Side-chain changes in a minibinder against a bacterial glutaredoxin

The binder covers a patch of bacterial glutaredoxin made up of a loop bearing aspartate, tryptophan, proline and threonine, together with parts of the surrounding helices. All structures and binding effects here are computed, and none has been tested by experiment.

Target sequence: MSIEEKLKEQISKNNILIYMKGTPYEPRCGFSAKTVQILIDCEAEFSYVDVLANEEVRAVLPSISDWPTFPQVFVDGELIGGADIVSEMHESGELKKLLNP

Starting binder sequence: MELLERSLARLDREMPDYRRASPAEKEVLRDFLREALEAKNRGENRRELFERYAAEAEAVFGDDDRADEYLARAYRVLQRLYGEEQRRRARQ

Computed backbone of the complex, before any changes:
Amino acid sequence: MSIEEKLKEQISKNNILIYMKGTPYEPRCGFSAKTVQILIDCEAEFSYVDVLANEEVRAVLPSISDWPTFPQVFVDGELIGGADIVSEMHESGELKKLLNP
Amino acid sequence: MELLERSLARLDREMPDYRRASPAEKEVLRDFLREALEAKNRGENRRELFERYAAEAEAVFGDDDRADEYLARAYRVLQRLYGEEQRRRARQ
Repeated sequence: MSIEEKLKEQISKNNILIYMKGTPYEPRCGFSAKTVQILIDCEAEFSYVDVLANEEVRAVLPSISDWPTFPQVFVDGELIGGADIVSEMHESGELKKLLNP
Repeated sequence: MELLERSLARLDREMPDYRRASPAEKEVLRDFLREALEAKNRGENRRELFERYAAEAEAVFGDDDRADEYLARAYRVLQRLYGEEQRRRARQ
């Protein structure tokens, strides 16, 4: 199974999934830290992947999602955005509705 | 006006941090957008492009967070304008 196929399966099997630099316990960049904190503040149950510990994922995921940077948040198999979009949805209240339907 | 030039003009208007970017930083973003647009028009895989420009941007900006922010903002503008252009052509 190719890395591309594994990533698509991972994205489809997890309700809320964040690909980030670092972990929720020790974020390694400011945008990843901000984004994961927003998920925590929304009381979301999410899975994570640290792309710094998974270089093949870091290399391939942007071409799958057509998004060049991290973090990337997926909900029910769809990319909802990176740090900027997630922040905007959080400020509007739309994110909490999406995460807790 | 070409999508590239429209995208750069939109960035200049909407992103104050882009206006403060150095000539070298702006050149990296311009080259990134040009190659991304060419790849989108050809239906080409953009894996190598994204890998290369992430490394180049980090080297030029000197900061991983700045590099990520500028690339993400530039790409978001391009995607928006590309989508608008596709819809315009569908109406003709």

The 92-residue binder meets the target loop, Asp66 to Thr69, with its third, fourth and fifth helices. Each trial alters the incumbent, the best design so far, and is judged against it.

What is the verdict on changing binder phenylalanine 32 to valine?

Result: Unfavourable, with much weaker predicted binding. Phe32, on the third helix, rests against target Pro68, whereas the variant has no reliable bound structure. Valine is probably too short to replace an aromatic ring lying against proline.

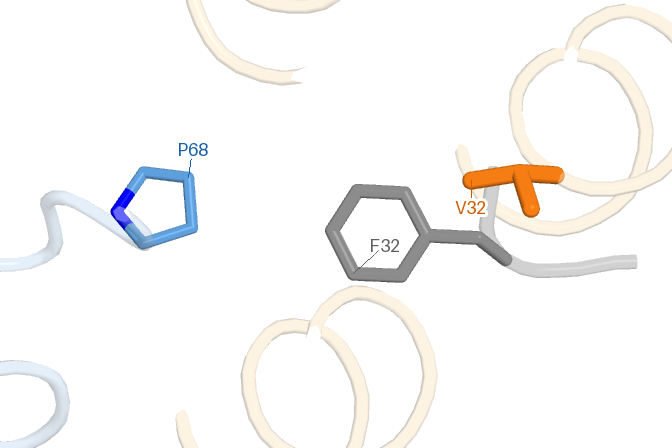
Phenylalanine 32 to valine beside target Pro68, with the old side chain gray, the new one orange and the target blue. In every panel, a dashed line is a polar contact in that particular model; only those that persist from model to model count as bonds in the text.

How does changing binder aspartate 65 to tyrosine affect affinity?

Result: It probably lowers it, according to the prediction. Asp65, on the fifth helix, hydrogen-bonds to the backbone of target Gly30. The variant's placement is uncertain, but a bulky ring may fit poorly where a small carboxylate approaches the main chain.

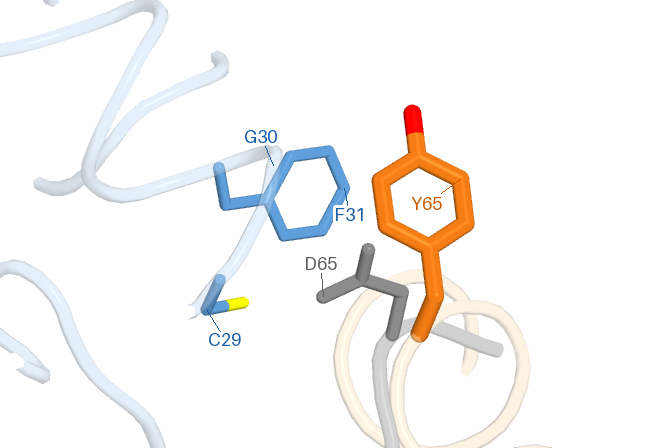
Aspartate 65 to tyrosine, with target Cys29, Gly30 and Phe31.

Does changing binder phenylalanine 50 to methionine and glutamate 51 to leucine strengthen, weaken or preserve binding?

Result: Weakens it greatly, by this estimate. On the fourth helix, Phe50 lies against target Pro62, Ser63, Asp66 and Pro68, while binder Glu51 touches target Ala59. No dependable complex emerges. Losing the broad ring is a plausible cause, though the two changes cannot be separated.

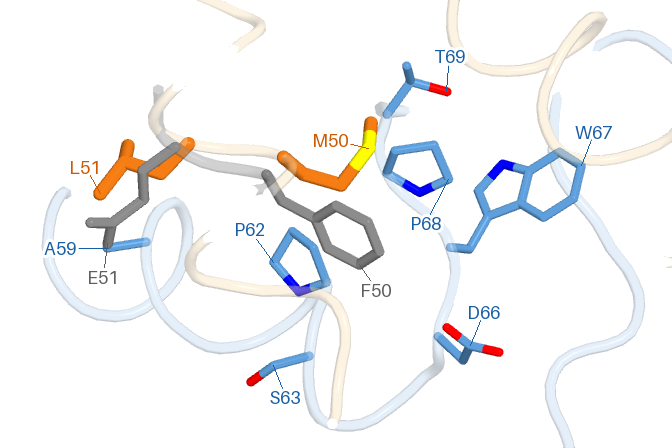
Phenylalanine 50 to methionine and glutamate 51 to leucine, overlaid on the incumbent's pose near target Ala59, Pro62 and Pro68.

What is the expected effect of changing binder arginine 46 to histidine and aspartate 68 to glutamine?

Result: Expected to diminish binding sharply. Arg46, in a binder loop, forms a salt bridge with target Asp66. Binder Asp68, on the fifth helix, pairs with target Lys21 and touches target Thr69. The new contacts are unknown, but both replacements are largely neutral and would presumably give up these charge pairs.

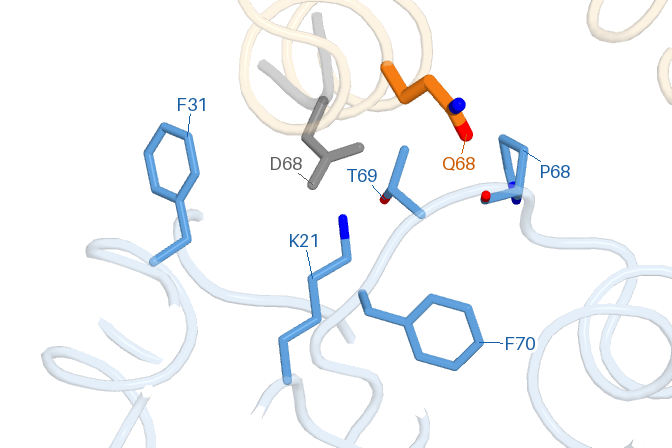
Aspartate 68 to glutamine, with target Lys21 and Thr69.

What is the verdict on changing binder glutamine 79 to arginine?

Result: Favourable: predicted binding improves, and this variant replaces the start as incumbent. Gln79, on the fifth helix, hydrogen-bonds to the side chain and backbone of target Asp66. Arginine retains the backbone bond and also lies against target Trp67. Its length and positive charge may suit an aromatic ring next to an acidic residue.

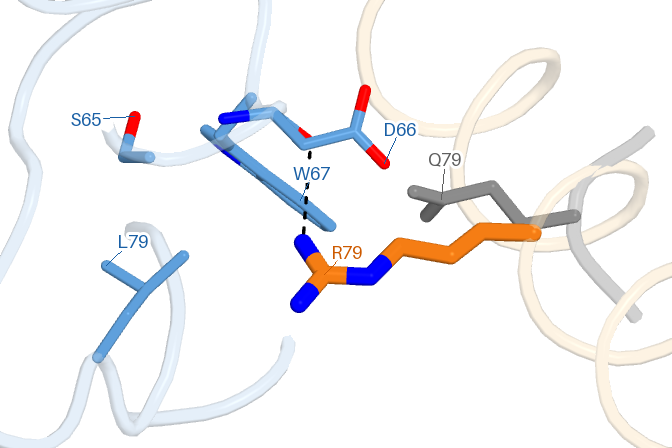
Glutamine 79 to arginine, with target Ser65, Asp66 and Trp67.

How does changing binder arginine 46 to tyrosine affect affinity?

Result: Predicted affinity falls steeply. The variant cannot be placed with confidence, and tyrosine cannot reproduce the salt bridge to target Asp66. Together with the earlier histidine variant, this suggests that the position needs a positive charge.

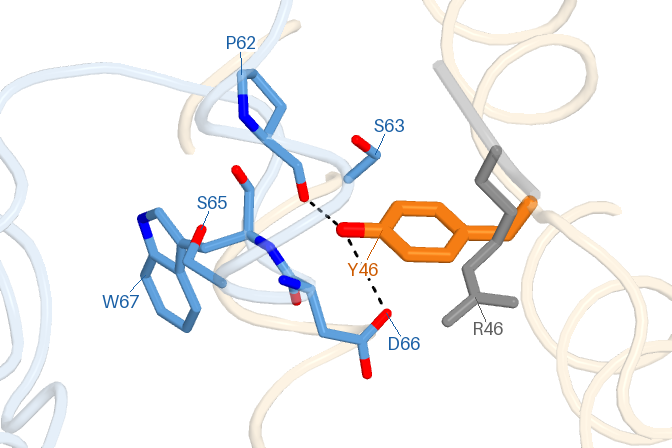
Arginine 46 to tyrosine, with target Ser63, Ser65 and Asp66.

Does changing binder tyrosine 75 to lysine strengthen, weaken or preserve binding?

Result: Weakens it severely, by this estimate. Tyr75, on the fifth helix, hydrogen-bonds to target Asp66 and presses against that residue and target Pro68. Lysine could in principle pair with the aspartate, yet no convincing complex results. Charge alone seems a poor substitute for a ring that both packs and positions a hydroxyl.

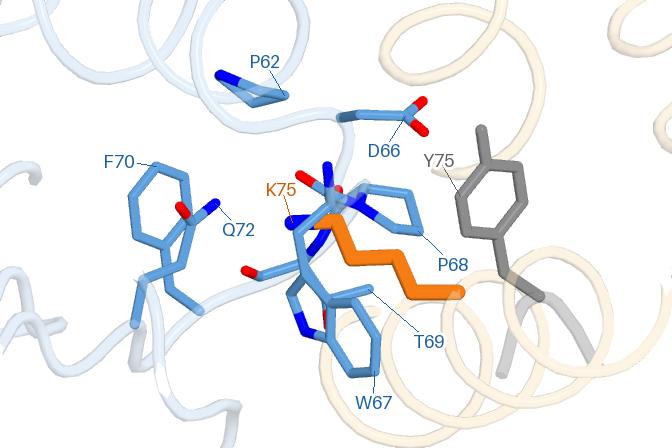
Tyrosine 75 to lysine, overlaid on the incumbent's pose near target Asp66, Trp67 and Pro68.

What is the expected effect of changing binder phenylalanine 50 to arginine?

Result: Expected to diminish binding greatly. Phenylalanine spans target Pro62, Ser63, Asp66 and Pro68, while arginine's contacts are unresolved. This single change suggests that the surface between the prolines prefers a nonpolar ring to a flexible, charged chain, even with an aspartate nearby.

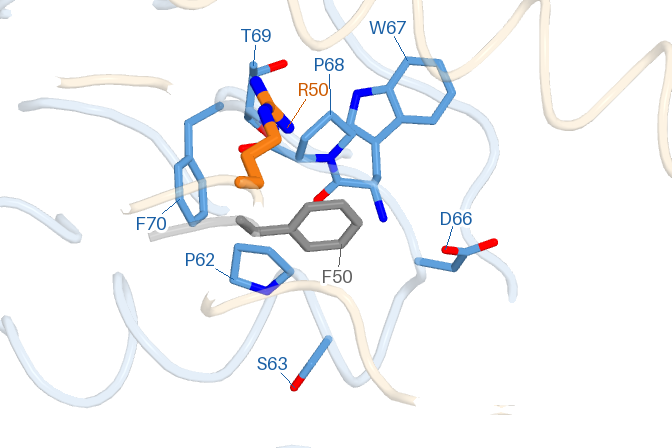
Phenylalanine 50 to arginine, overlaid on the incumbent's pose near target Pro62, Asp66 and Pro68.

What is the verdict on changing binder arginine 47 to isoleucine?

Result: Unfavourable, with far weaker predicted binding. Arg47, on the fourth helix, leans on target Val60, and the variant has no trustworthy placement. Isoleucine might seem a natural partner for valine, so the contacts do not readily explain the size of the loss.

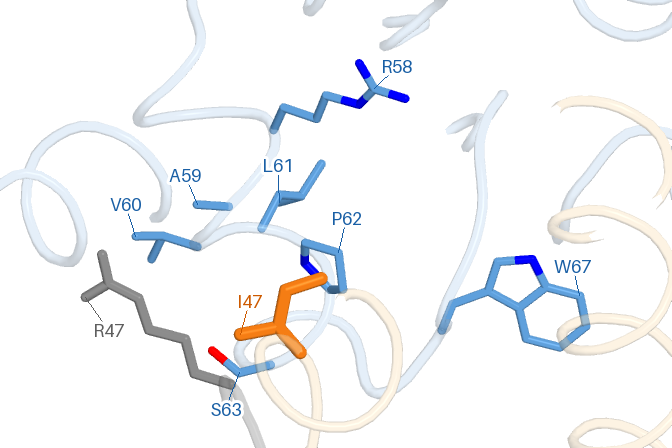
Arginine 47 to isoleucine, overlaid on the incumbent's pose near target Ala59 and Val60.

How does changing binder phenylalanine 50 to tyrosine and aspartate 65 to tyrosine affect affinity?

Result: It is predicted to drop a long way, and the bound arrangement becomes uncertain. The original residues meet the target's prolines and Gly30 backbone, respectively. Tyrosine at binder position 65 is already unfavourable alone, so the extra hydroxyl at position 50 cannot be assigned the blame.

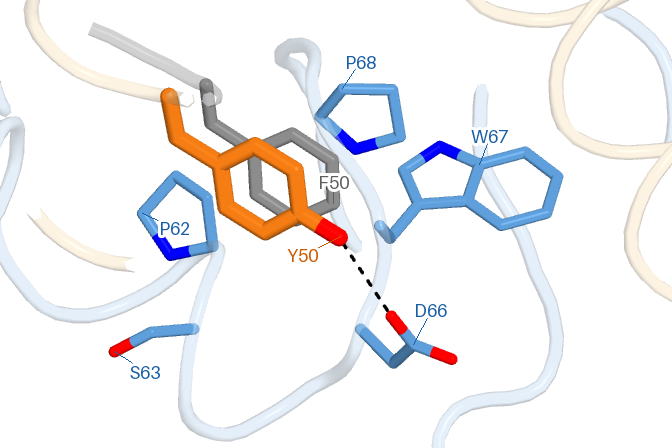
Phenylalanine 50 to tyrosine, with target Pro62, Ser63 and Pro68.

Does changing binder aspartate 65 to methionine strengthen, weaken or preserve binding?

Result: Weakens it greatly, by this estimate. Methionine is ill equipped to replace the hydrogen bond to target Gly30, and its own contacts cannot be established. As with tyrosine, a larger, uncharged side chain appears unwelcome, despite the nearby hydrophobic target Phe31.

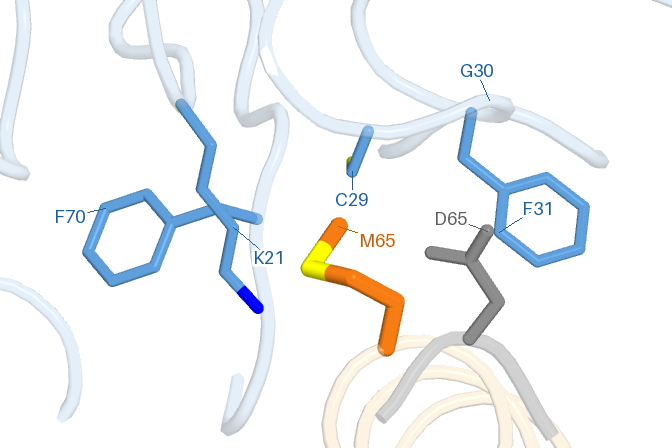
Aspartate 65 to methionine, overlaid on the incumbent's pose near target Gly30 and Phe31.

What is the expected effect of changing binder arginine 47 to tryptophan and alanine 72 to serine?

Result: Expected to diminish binding sharply. Arg47 touches target Val60, and binder Ala72, on the fifth helix, sits against target Thr69. Tryptophan's bulk or serine's polarity could be responsible, but paired changes and an unreliable structure leave the cause open.

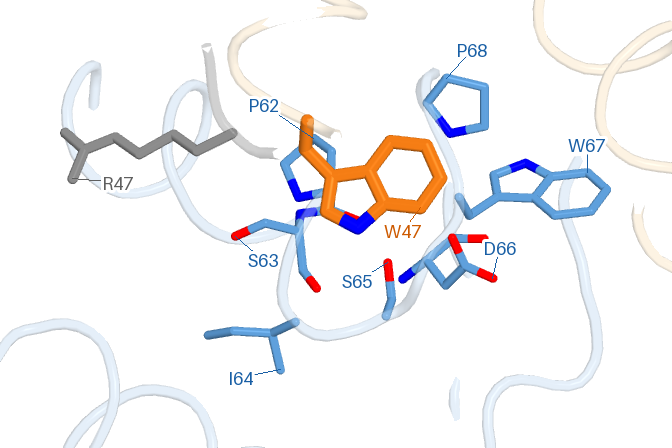
Arginine 47 to tryptophan, overlaid on the incumbent's pose near target Pro62 and Ser63.

What is the verdict on changing binder asparagine 41 to arginine and aspartate 64 to glutamate?

Result: Favourable: predicted binding improves, and both changes enter the incumbent. On the fifth helix, Glu64 keeps aspartate's salt bridge to target Lys21 and also reaches target Arg58, plausibly through its extra methylene. Binder position 41, on the third helix, makes no lasting target contact before or after, and binder Phe50 loses its contact with target Asp66. The new bridge is an appealing explanation, although neither change is tested alone.

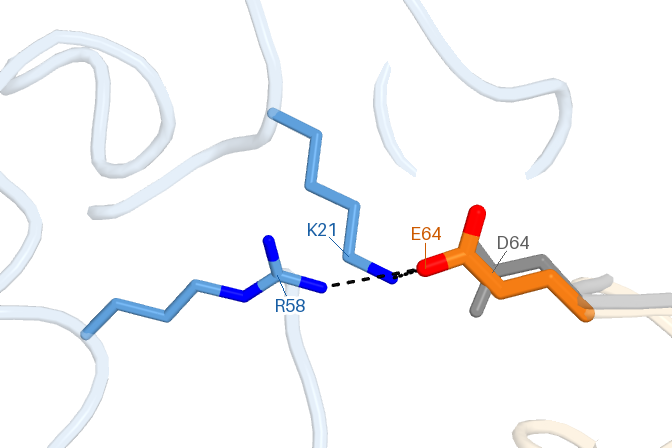
Aspartate 64 to glutamate, with target Lys21 and Arg58.

How does changing binder leucine 71 to arginine affect affinity?

Result: Predicted affinity rises greatly, and the change is kept. Leu71, on the fifth helix, only grazes target Pro68 and Thr69, whereas arginine settles against that threonine. Binder Asp65 meanwhile loses a contact with target Phe31. A longer chain with a polar tip may suit threonine better, though this hardly accounts for so large a gain.

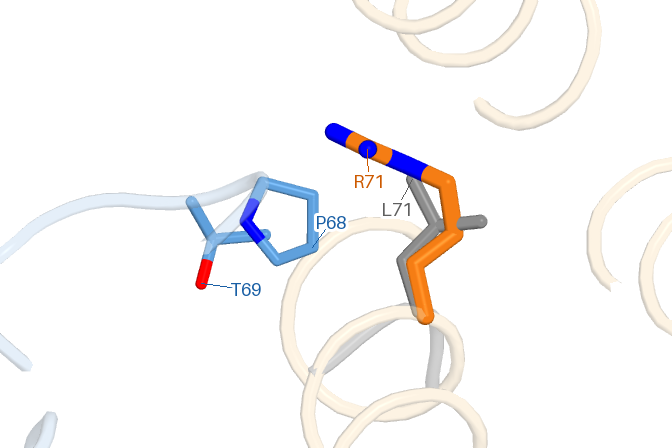
Leucine 71 to arginine, with target Pro68 and Thr69.

Does changing binder glutamate 51 to leucine and arginine 79 to histidine strengthen, weaken or preserve binding?

Result: Weakens it, by this estimate. Leucine rests on target Ala59, which glutamate now only brushes. However, binder Arg79 hydrogen-bonds to the target backbone at Ser65 and Asp66 and lies against target Trp67, while histidine scarcely reaches the aspartate. Elsewhere, binder Phe50 and Tyr75 regain contact with target Asp66 and Trp67, respectively, and target Asp84 switches partners from binder Arg76 to Arg73. The lost backbone bonds may outweigh the added packing, but neither change is isolated.

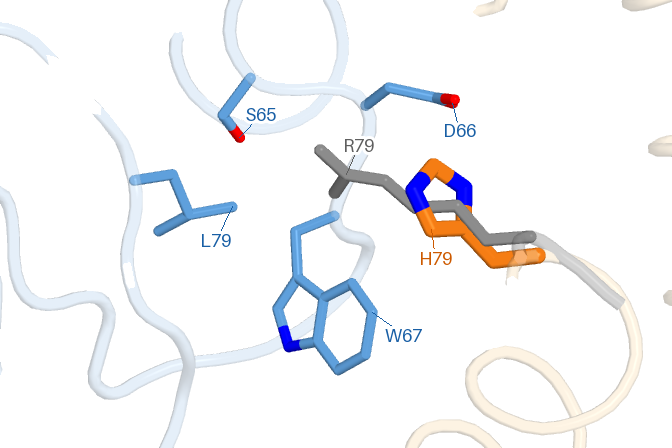
Arginine 79 to histidine, with target Ser65, Asp66 and Trp67.

What is the expected effect of changing binder arginine 76 to tyrosine?

Result: Expected to diminish binding greatly. At this fifth-helix position, tyrosine preserves the packing against target Trp67 and Ile85 but forfeits salt bridges to target Asp84 and Glu88. Binder Arg73 picks up target Asp84, though binder Glu69 also comes close to that like charge. Binder Asp65 regains target Phe31, and binder Arg79 leaves target Trp67. The missing positive charge is the likeliest cause.

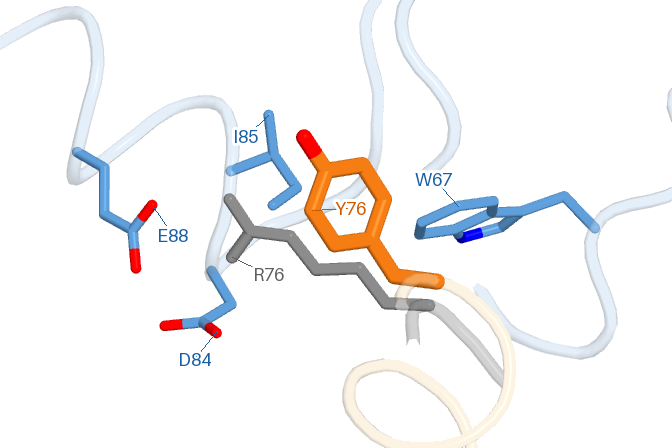
Arginine 76 to tyrosine, with target Trp67, Asp84, Ile85 and Glu88.

The best design overall carries asparagine 41 to arginine, aspartate 64 to glutamate, leucine 71 to arginine and glutamine 79 to arginine. It is predicted to bind far better than the start, with a confidently modelled interface.

Final binder sequence: MELLERSLARLDREMPDYRRASPAEKEVLRDFLREALEAKRRGENRRELFERYAAEAEAVFGDEDRADEYRARAYRVLRRLYGEEQRRRARQ

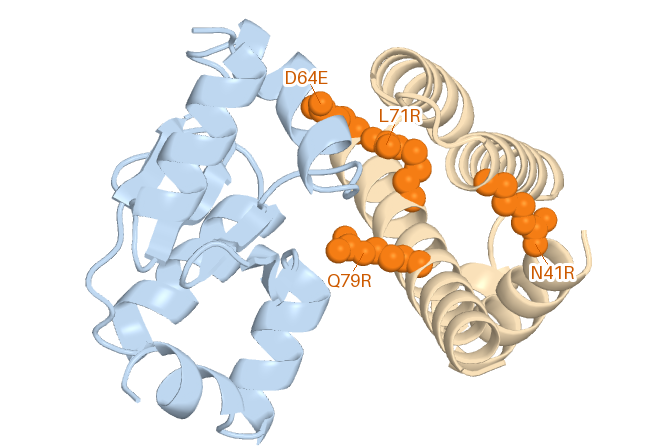
The whole final complex, with the target pale blue, the binder pale orange and side chains that differ from the start as orange spheres.

The predictions favour a binder with aromatic rings around target Pro68, supplied by binder Phe32, Phe50 and Tyr75, and complementary charges around that centre. Binder Lys40 and Arg46 pair with target Asp66, and binder Arg76 with target Asp84 and Glu88. Binder Glu64 and Asp68 meet target Lys21, with the glutamate extending to target Arg58.

They also favour arginine at binder positions 47, 71 and 79, where its long chain lies along the target, and a small aspartate at position 65. They argue against replacing the central rings with short or charged side chains, neutralizing the salt bridges at binder positions 46 and 76, and trading polar contacts for hydrophobic bulk merely because a nonpolar target residue is close by.